Biochemist: The target is a ferric uptake regulator family protein from an unclassified Acinetobacter: MNYLNIKNQEAAKLYELLCDSNLQVTIARLVILGIIKQSEDELTAAQIMRHTAFRTAKISFGVVYATLNTLEKAGLIERFKQGREQARYAFHLRS

The starting antibody Fv, numbered sequentially along each chain, is: VH: QVQLVQSGAEVKKPGASVKVSCKASGYTSTRYSINWVRQAPGQGLEWMGWIKPNDGETNYAQKVQGRVTMTADTSTSTAYMDLRSLRSDDTAVYYCARLGTYISADPGDYKSVWGQGTTVTVSS VL: DIVMTQTPLSLSVTPGQPASISCKSSQSLVDFLGVSKLYWYLQKPGQPPQLLIYEASNRASGVPDRFSGSGSGTDFTLKISRVEAEDVGIYYCMQSFNDINTFGQGTKVEIK

The two are predicted to dock like this:
Amino acid sequence: MNYLNIKNQEAAKLYELLCDSNLQVTIARLVILGIIKQSEDELTAAQIMRHTAFRTAKISFGVVYATLNTLEKAGLIERFKQGREQARYAFHLRS
Amino acid sequence: QVQLVQSGAEVKKPGASVKVSCKASGYTSTRYSINWVRQAPGQGLEWMGWIKPNDGETNYAQKVQGRVTMTADTSTSTAYMDLRSLRSDDTAVYYCARLGTYISADPGDYKSVWGQGTTVTVSS
Amino acid sequence: DIVMTQTPLSLSVTPGQPASISCKSSQSLVDFLGVSKLYWYLQKPGQPPQLLIYEASNRASGVPDRFSGSGSGTDFTLKISRVEAEDVGIYYCMQSFNDINTFGQGTKVEIK
């Protein structure tokens, strides 16, 4: 519940990214985007769900894929998939 | 196996510039940050800044802001740190490093990677 | 700017004895994800530093279980349960709040 601390500069940047993309700010969107943005790696949904922040926020599993789809369509993350492997996600990169 | 290999030692006069290179190998992605950290003789570690090679984003420590430029060439997997207007107190070993501060896909695989260090001596 | 203060600056330890190093930050290091952005590094003589502890309390890959980190917010501790000869060097805490990094002054650990 207190994960929306606007005084934190990282949270404020994520809030701004969501707002600039015309997305309502939800805990699920902030936390999932935040985990992805702080990673050097492409992450699967399972790896995101194992992160302590996801588990502490008590985000339901049913929301995860919908959130990832919304963030991808908004251009905030990229989705990578090879064959039968699980999709992996990374923060959207600009050249 | 990830490695960072730096350019060789430099001797410079006050007022000159130095450009240290850091070649990365063993990486499968360009999403990492390369940090630059220096250590004056007998002194502690001082963070200078980082660069993200994939988009060129940088963040510089306030103490060196205005004198440092960090760049990267993704085609050669090489990062560069250019320090200008050198002073004698810039004499140090300069390290490039992946500090291990970002979230890993595998929680059991956290580690840091450091270059071997580049000695820069600034003397009149 | 966040100031990082280590105490003590120097330790002389008989092999097999415990060691404890304190690191204090001038402000909380807990990020919006609830993670303490505090890291411990060891610089052995003649070598670059290496990561020991990430996010205050987690051992990095390959680090022996005699090393442990604790603390949250502003006060952090690194403990070595039984110091060995290979543990000699300078220990640094580092904060990484908001992707800005600051090292403590370092703590030199020697064998007596």

Structural biologist: Every structure and outcome here is computed, not measured.

Biochemist: Is L:D99R, in the binder's light-chain CDR-L3, worth making?

Structural biologist: Probably not; binding is predicted to fall. L:D99 sits near the like-charged E10 (target residues carry no prefix), while arginine forms a salt bridge with E40. But the pose shifts, and heavy-chain H:R98 loses its own bridge to E40 and H:I103 its backbone bond to Q38. Those losses may outweigh the new pairing.

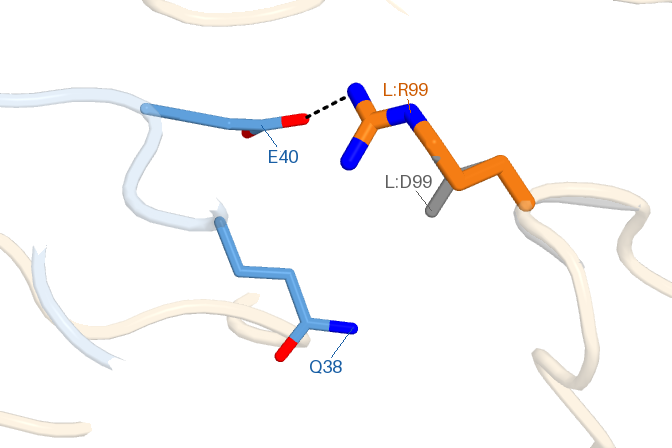
L:D99R near Q38 and E40, with the old binder overlaid on the new pose, the old side chain gray, the new orange and target residues blue. Each close-up shows one of several predicted models, with close polar atoms joined by dashes; the discussion ignores those that don't recur across predictions.

Biochemist: Does H:D55S/H:R98N/H:Y102H bind more tightly than the starting design?

Structural biologist: No, about as tightly, by prediction. In CDR-H3, asparagine turns the E40 salt bridge into a hydrogen bond, and histidine keeps the tyrosine's contact with E40 but not Q38. In CDR-H2, serine grazes L93, where aspartate had no steady partner. We stay with the start.

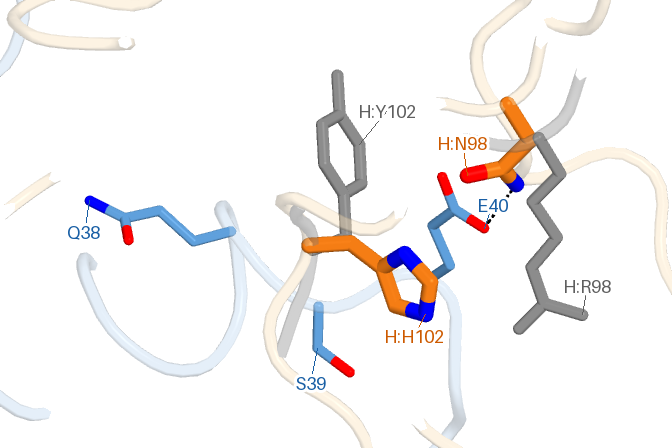
H:Y102H and H:R98N beside Q38, S39 and E40.

Biochemist: Does H:N54Y reduce the hold on the target?

Structural biologist: No, the predicted hold is essentially unaffected. Either side chain rests against L93, and although L:F97 gains contact with N8, the substitution isn't kept.

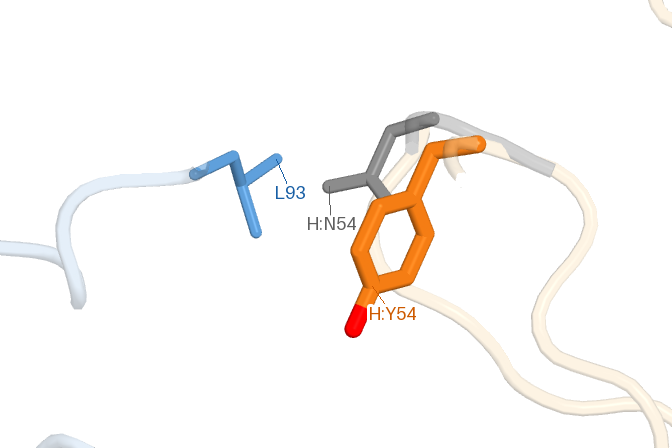
H:N54Y beside L93.

Biochemist: Up, down or flat: what does H:S104I/L:F32Y/L:F97Y do to binding?

Structural biologist: Up, in the prediction, so it becomes the current lead. In CDR-L1, L:Y32 retains the phenylalanine's contacts with E10, A11 and L14 and adds N8. Position L:97 still only brushes N8, and H:104 loses a faint contact with D41. The pose shifts, bringing H:S33 to E40 and H:R98 and H:T101 to D41. Those polar pairings may help, but no single substitution can be credited.

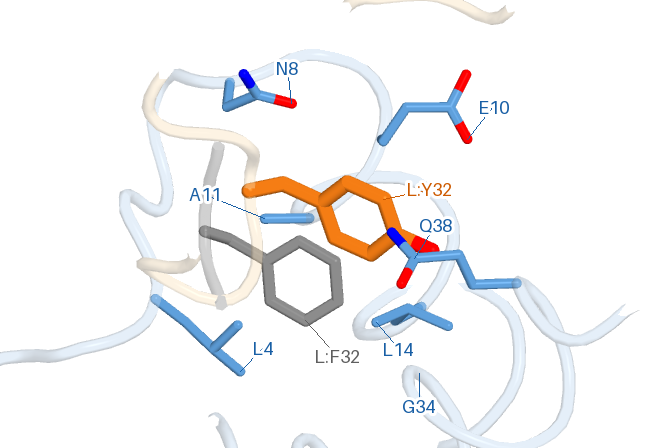
L:F32Y among N8, E10, A11 and L14.

Biochemist: If I introduce H:N54Y/H:Y102G, does binding go down?

Structural biologist: No, it is predicted to go up, and this candidate takes over as the current lead. Previously unengaged, H:54 now hydrogen-bonds to E78 and H92. Glycine gives up H:Y102's contacts with D41, L43 and Q47. The pose moves again, letting H:R31 form a salt bridge with E78 and, alongside H:Y32, lie against E40. Removing the ring may let the loop resettle, though H:N54Y could also matter in this new background.

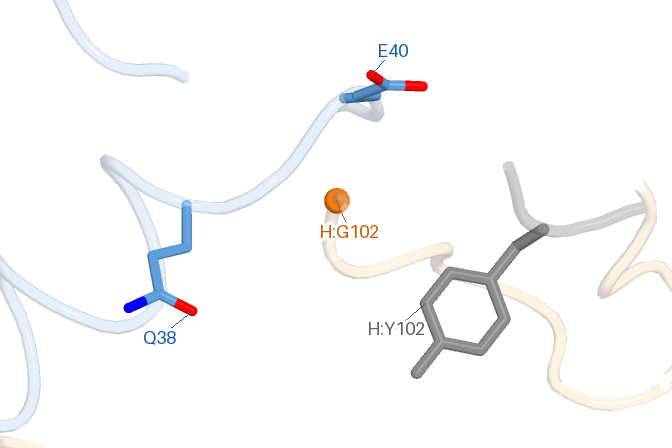
H:Y102G near Q38 and E40, with the old binder overlaid on the new pose.

Biochemist: I'm thinking about L:Y32F. Is it worth it?

Structural biologist: Not for binding; no real change is expected. Phenylalanine loses N8 and the hydrogen bond to G34's backbone but still covers E10, A11 and L14. That suggests the ring does most of the work here. The current lead keeps tyrosine.

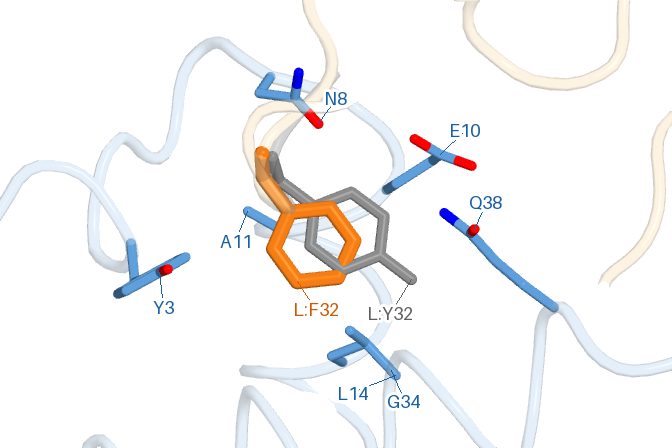
L:Y32F among N8, E10, A11, L14 and G34.

Biochemist: Does H:P107H/L:D31L/L:Y97M bind more tightly than the current lead?

Structural biologist: No, far less tightly in the model. Leucine touches E10 and Q38 but cannot make L:D31's hydrogen bond to Q38, and methionine loses L:Y97's bond to N8. Histidine merely skims H51, where proline made no steady contact, and the pose shifts. The lost light-chain hydrogen bonds are plausible causes.

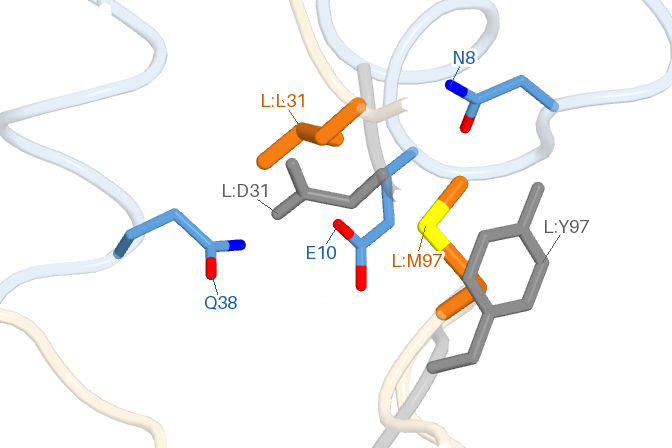
L:D31L and L:Y97M near N8, E10 and Q38.

Biochemist: Does H:R31D/L:K37R/L:Y97M weaken the hold?

Structural biologist: Yes, the predicted hold is greatly reduced. In CDR-H1, H:R31 lies against E40 and A90, pairs with E78 and hydrogen-bonds to F91's backbone. Aspartate, shorter and negative, hardly reaches this acidic patch. Methionine again loses the N8 bond, while either residue at L:37 just grazes Q38. The charge reversal looks costly but isn't isolated.

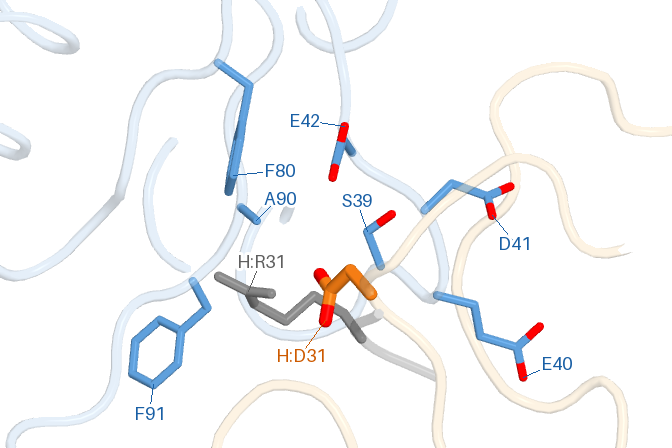
H:R31D near E40, A90 and F91.

Biochemist: Up, down or flat for H:I104P/H:A105S/L:Y32F?

Structural biologist: Down, as modelled. Proline trades faint contacts with E40 and D41 for one with L43. Serine stays against D41, but the backbone hydrogen bond moves from D41 to Q47. Phenylalanine again loses N8 and G34. Since L:Y32F alone is neutral on this lead, I suspect the CDR-H3 substitutions.

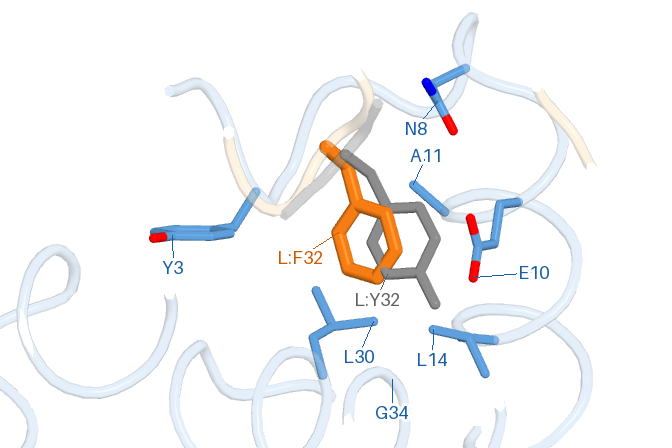
L:Y32F beside N8, E10, A11, L14 and G34.

Biochemist: With H:R98K/L:Y32R/L:N98Y, does binding go down?

Structural biologist: Yes, it is predicted to drop sharply. Lysine preserves the E40 salt bridge, and tyrosine at L:98 contacts E10 and A11 instead of Q9. Arginine at L:32 gives up nearly all the ring's contacts, only brushing A11 and L30. A flexible, charged side chain probably suits that partly hydrophobic surface poorly, though the others may contribute.

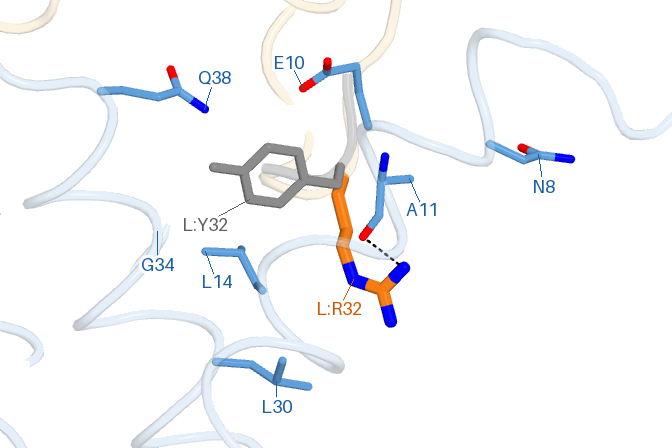
L:Y32R near E10, A11, L14, L30 and G34.

Biochemist: Would L:D99E be worth making?

Structural biologist: Probably, yes. A gain in binding is predicted, making this the current lead. The negative charge remains near E10, but the longer side chain now nestles against it, and L:Y32 and L:K37 gain hydrogen bonds to Q38. Better fit apparently outweighs the repulsion.

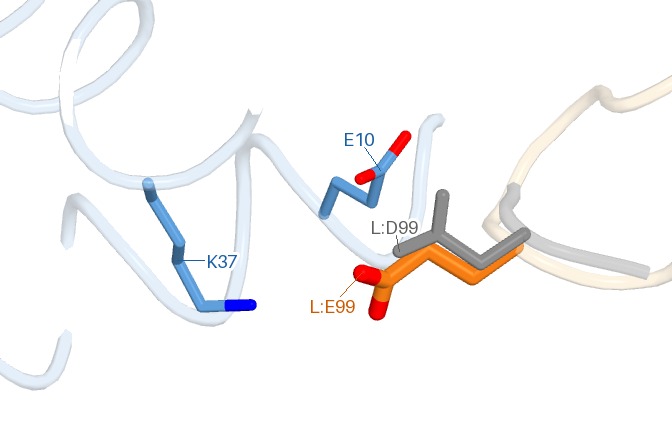
L:D99E near the target's E10 and K37.

Biochemist: Does H:S29G/H:R31Y/L:Y32F bind more tightly than that?

Structural biologist: No, the prediction is less tightly. Glycine loses H:S29's hydrogen bond to the E40 backbone. Tyrosine at H:31 rests on F91 but forfeits the E78 salt bridge, and phenylalanine at L:32 cannot bond to G34 or Q38. Any of these polar losses could matter.

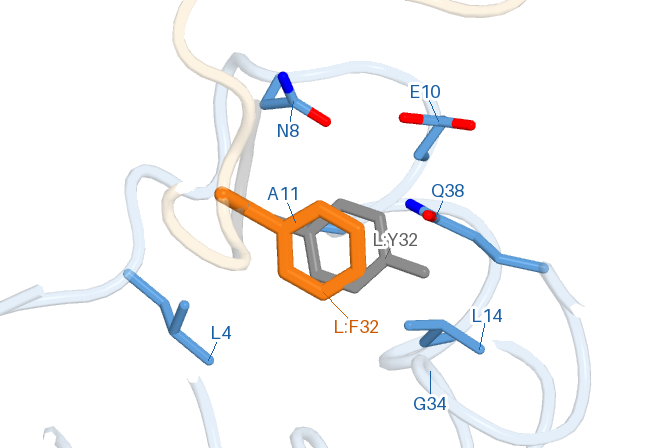
L:Y32F among N8, E10, L14, G34 and Q38.

Biochemist: Does H:I103P/H:I104T loosen the hold?

Structural biologist: Yes, the modelled hold is much weaker. H:I103 fits against I35, Q38, S39 and H51, with its backbone hydrogen-bonded along Q38 to E40. Proline, which has no backbone NH, loses those bonds and the I35 contact, and CDR-H1 loses contacts with E40. Position H:104 is marginal with either residue, so proline is the likelier cause.

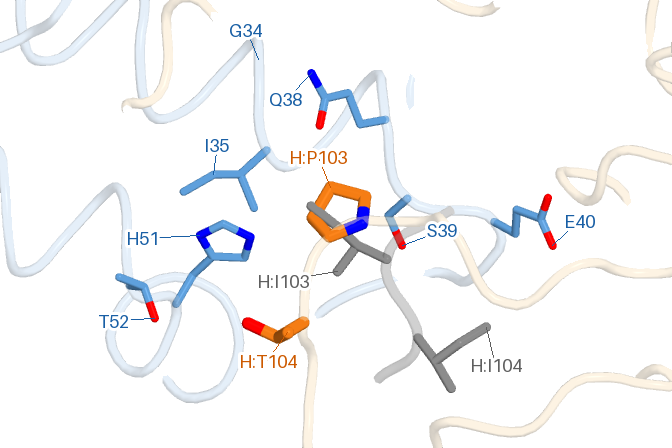
H:I103P and H:I104T near I35, Q38, S39, E40 and H51.

Biochemist: Up, down or flat for L:D31S?

Structural biologist: Down, by a large predicted margin. Serine removes a negative charge near E10 but loses the hydrogen bond to Q38. The L:K37 bond to Q38 and the L:Y32 bond to G34 go too, suggesting that aspartate organizes this part of CDR-L1.

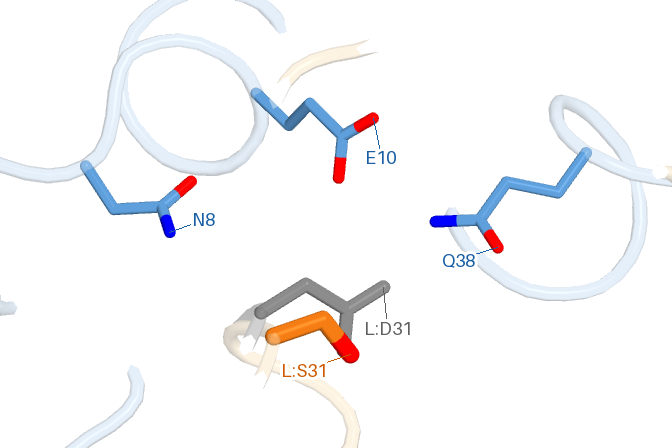
L:D31S near N8, E10 and Q38.

Biochemist: And if I introduce H:I103P/L:Y32F, does binding go down?

Structural biologist: Yes, a steep drop is predicted. Phenylalanine loses the bonds to G34 and Q38. Proline keeps all the isoleucine's packing partners this time, yet again lacks its backbone bonds, and CDR-H1 again loses E40 contacts. Both H:I103P candidates fare far worse, which points to those backbone bonds, although neither tests proline alone.

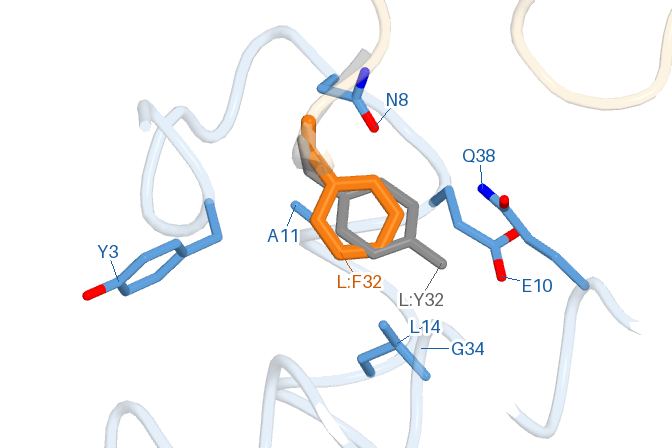
L:Y32F beside N8, E10, L14, G34 and Q38.

Biochemist: Which design comes out best overall?

Structural biologist: The one carrying H:N54Y/H:Y102G/H:S104I/L:F32Y/L:F97Y/L:D99E, predicted to bind far better than the start, with a confidently modelled interface: VH: QVQLVQSGAEVKKPGASVKVSCKASGYTSTRYSINWVRQAPGQGLEWMGWIKPYDGETNYAQKVQGRVTMTADTSTSTAYMDLRSLRSDDTAVYYCARLGTGIIADPGDYKSVWGQGTTVTVSS VL: DIVMTQTPLSLSVTPGQPASISCKSSQSLVDYLGVSKLYWYLQKPGQPPQLLIYEASNRASGVPDRFSGSGSGTDFTLKISRVEAEDVGIYYCMQSYNEINTFGQGTKVEIK

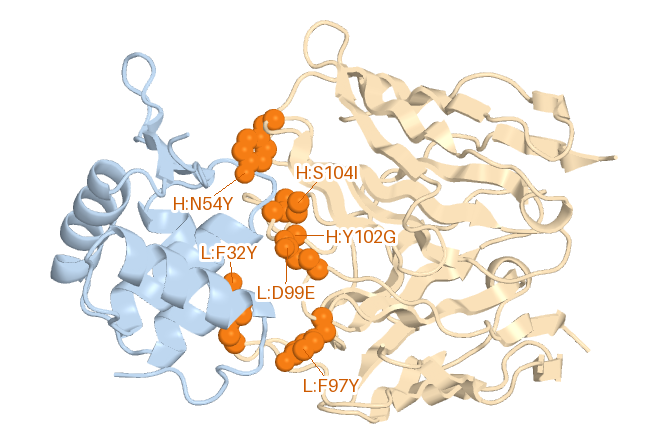
The final complex, with the target pale blue, the binder pale orange and side chains that differ from the start as orange spheres.

Biochemist: So what does this target want from a binder?

Structural biologist: The predictions favor a hydrophobic residue at H:103, against I35 and H51, whose backbone can pair with Q38 to E40. Nearby acids suit arginine at H:31, for E78, and at H:98, for E40, though the latter may be replaceable. On the light chain they favor an aromatic ring at L:32 over A11 and L14, aspartate at L:31 for Q38, tyrosine at L:97 for N8, and glutamate at L:99.

They disfavor proline at H:103, arginine at L:32, methionine at L:97 and losing H:R31, although that evidence comes from combined substitutions. The single substitutions warn against removing a negative charge just because it sits near E10: both L:D99R and L:D31S lose hydrogen bonds elsewhere and are predicted to bind less well.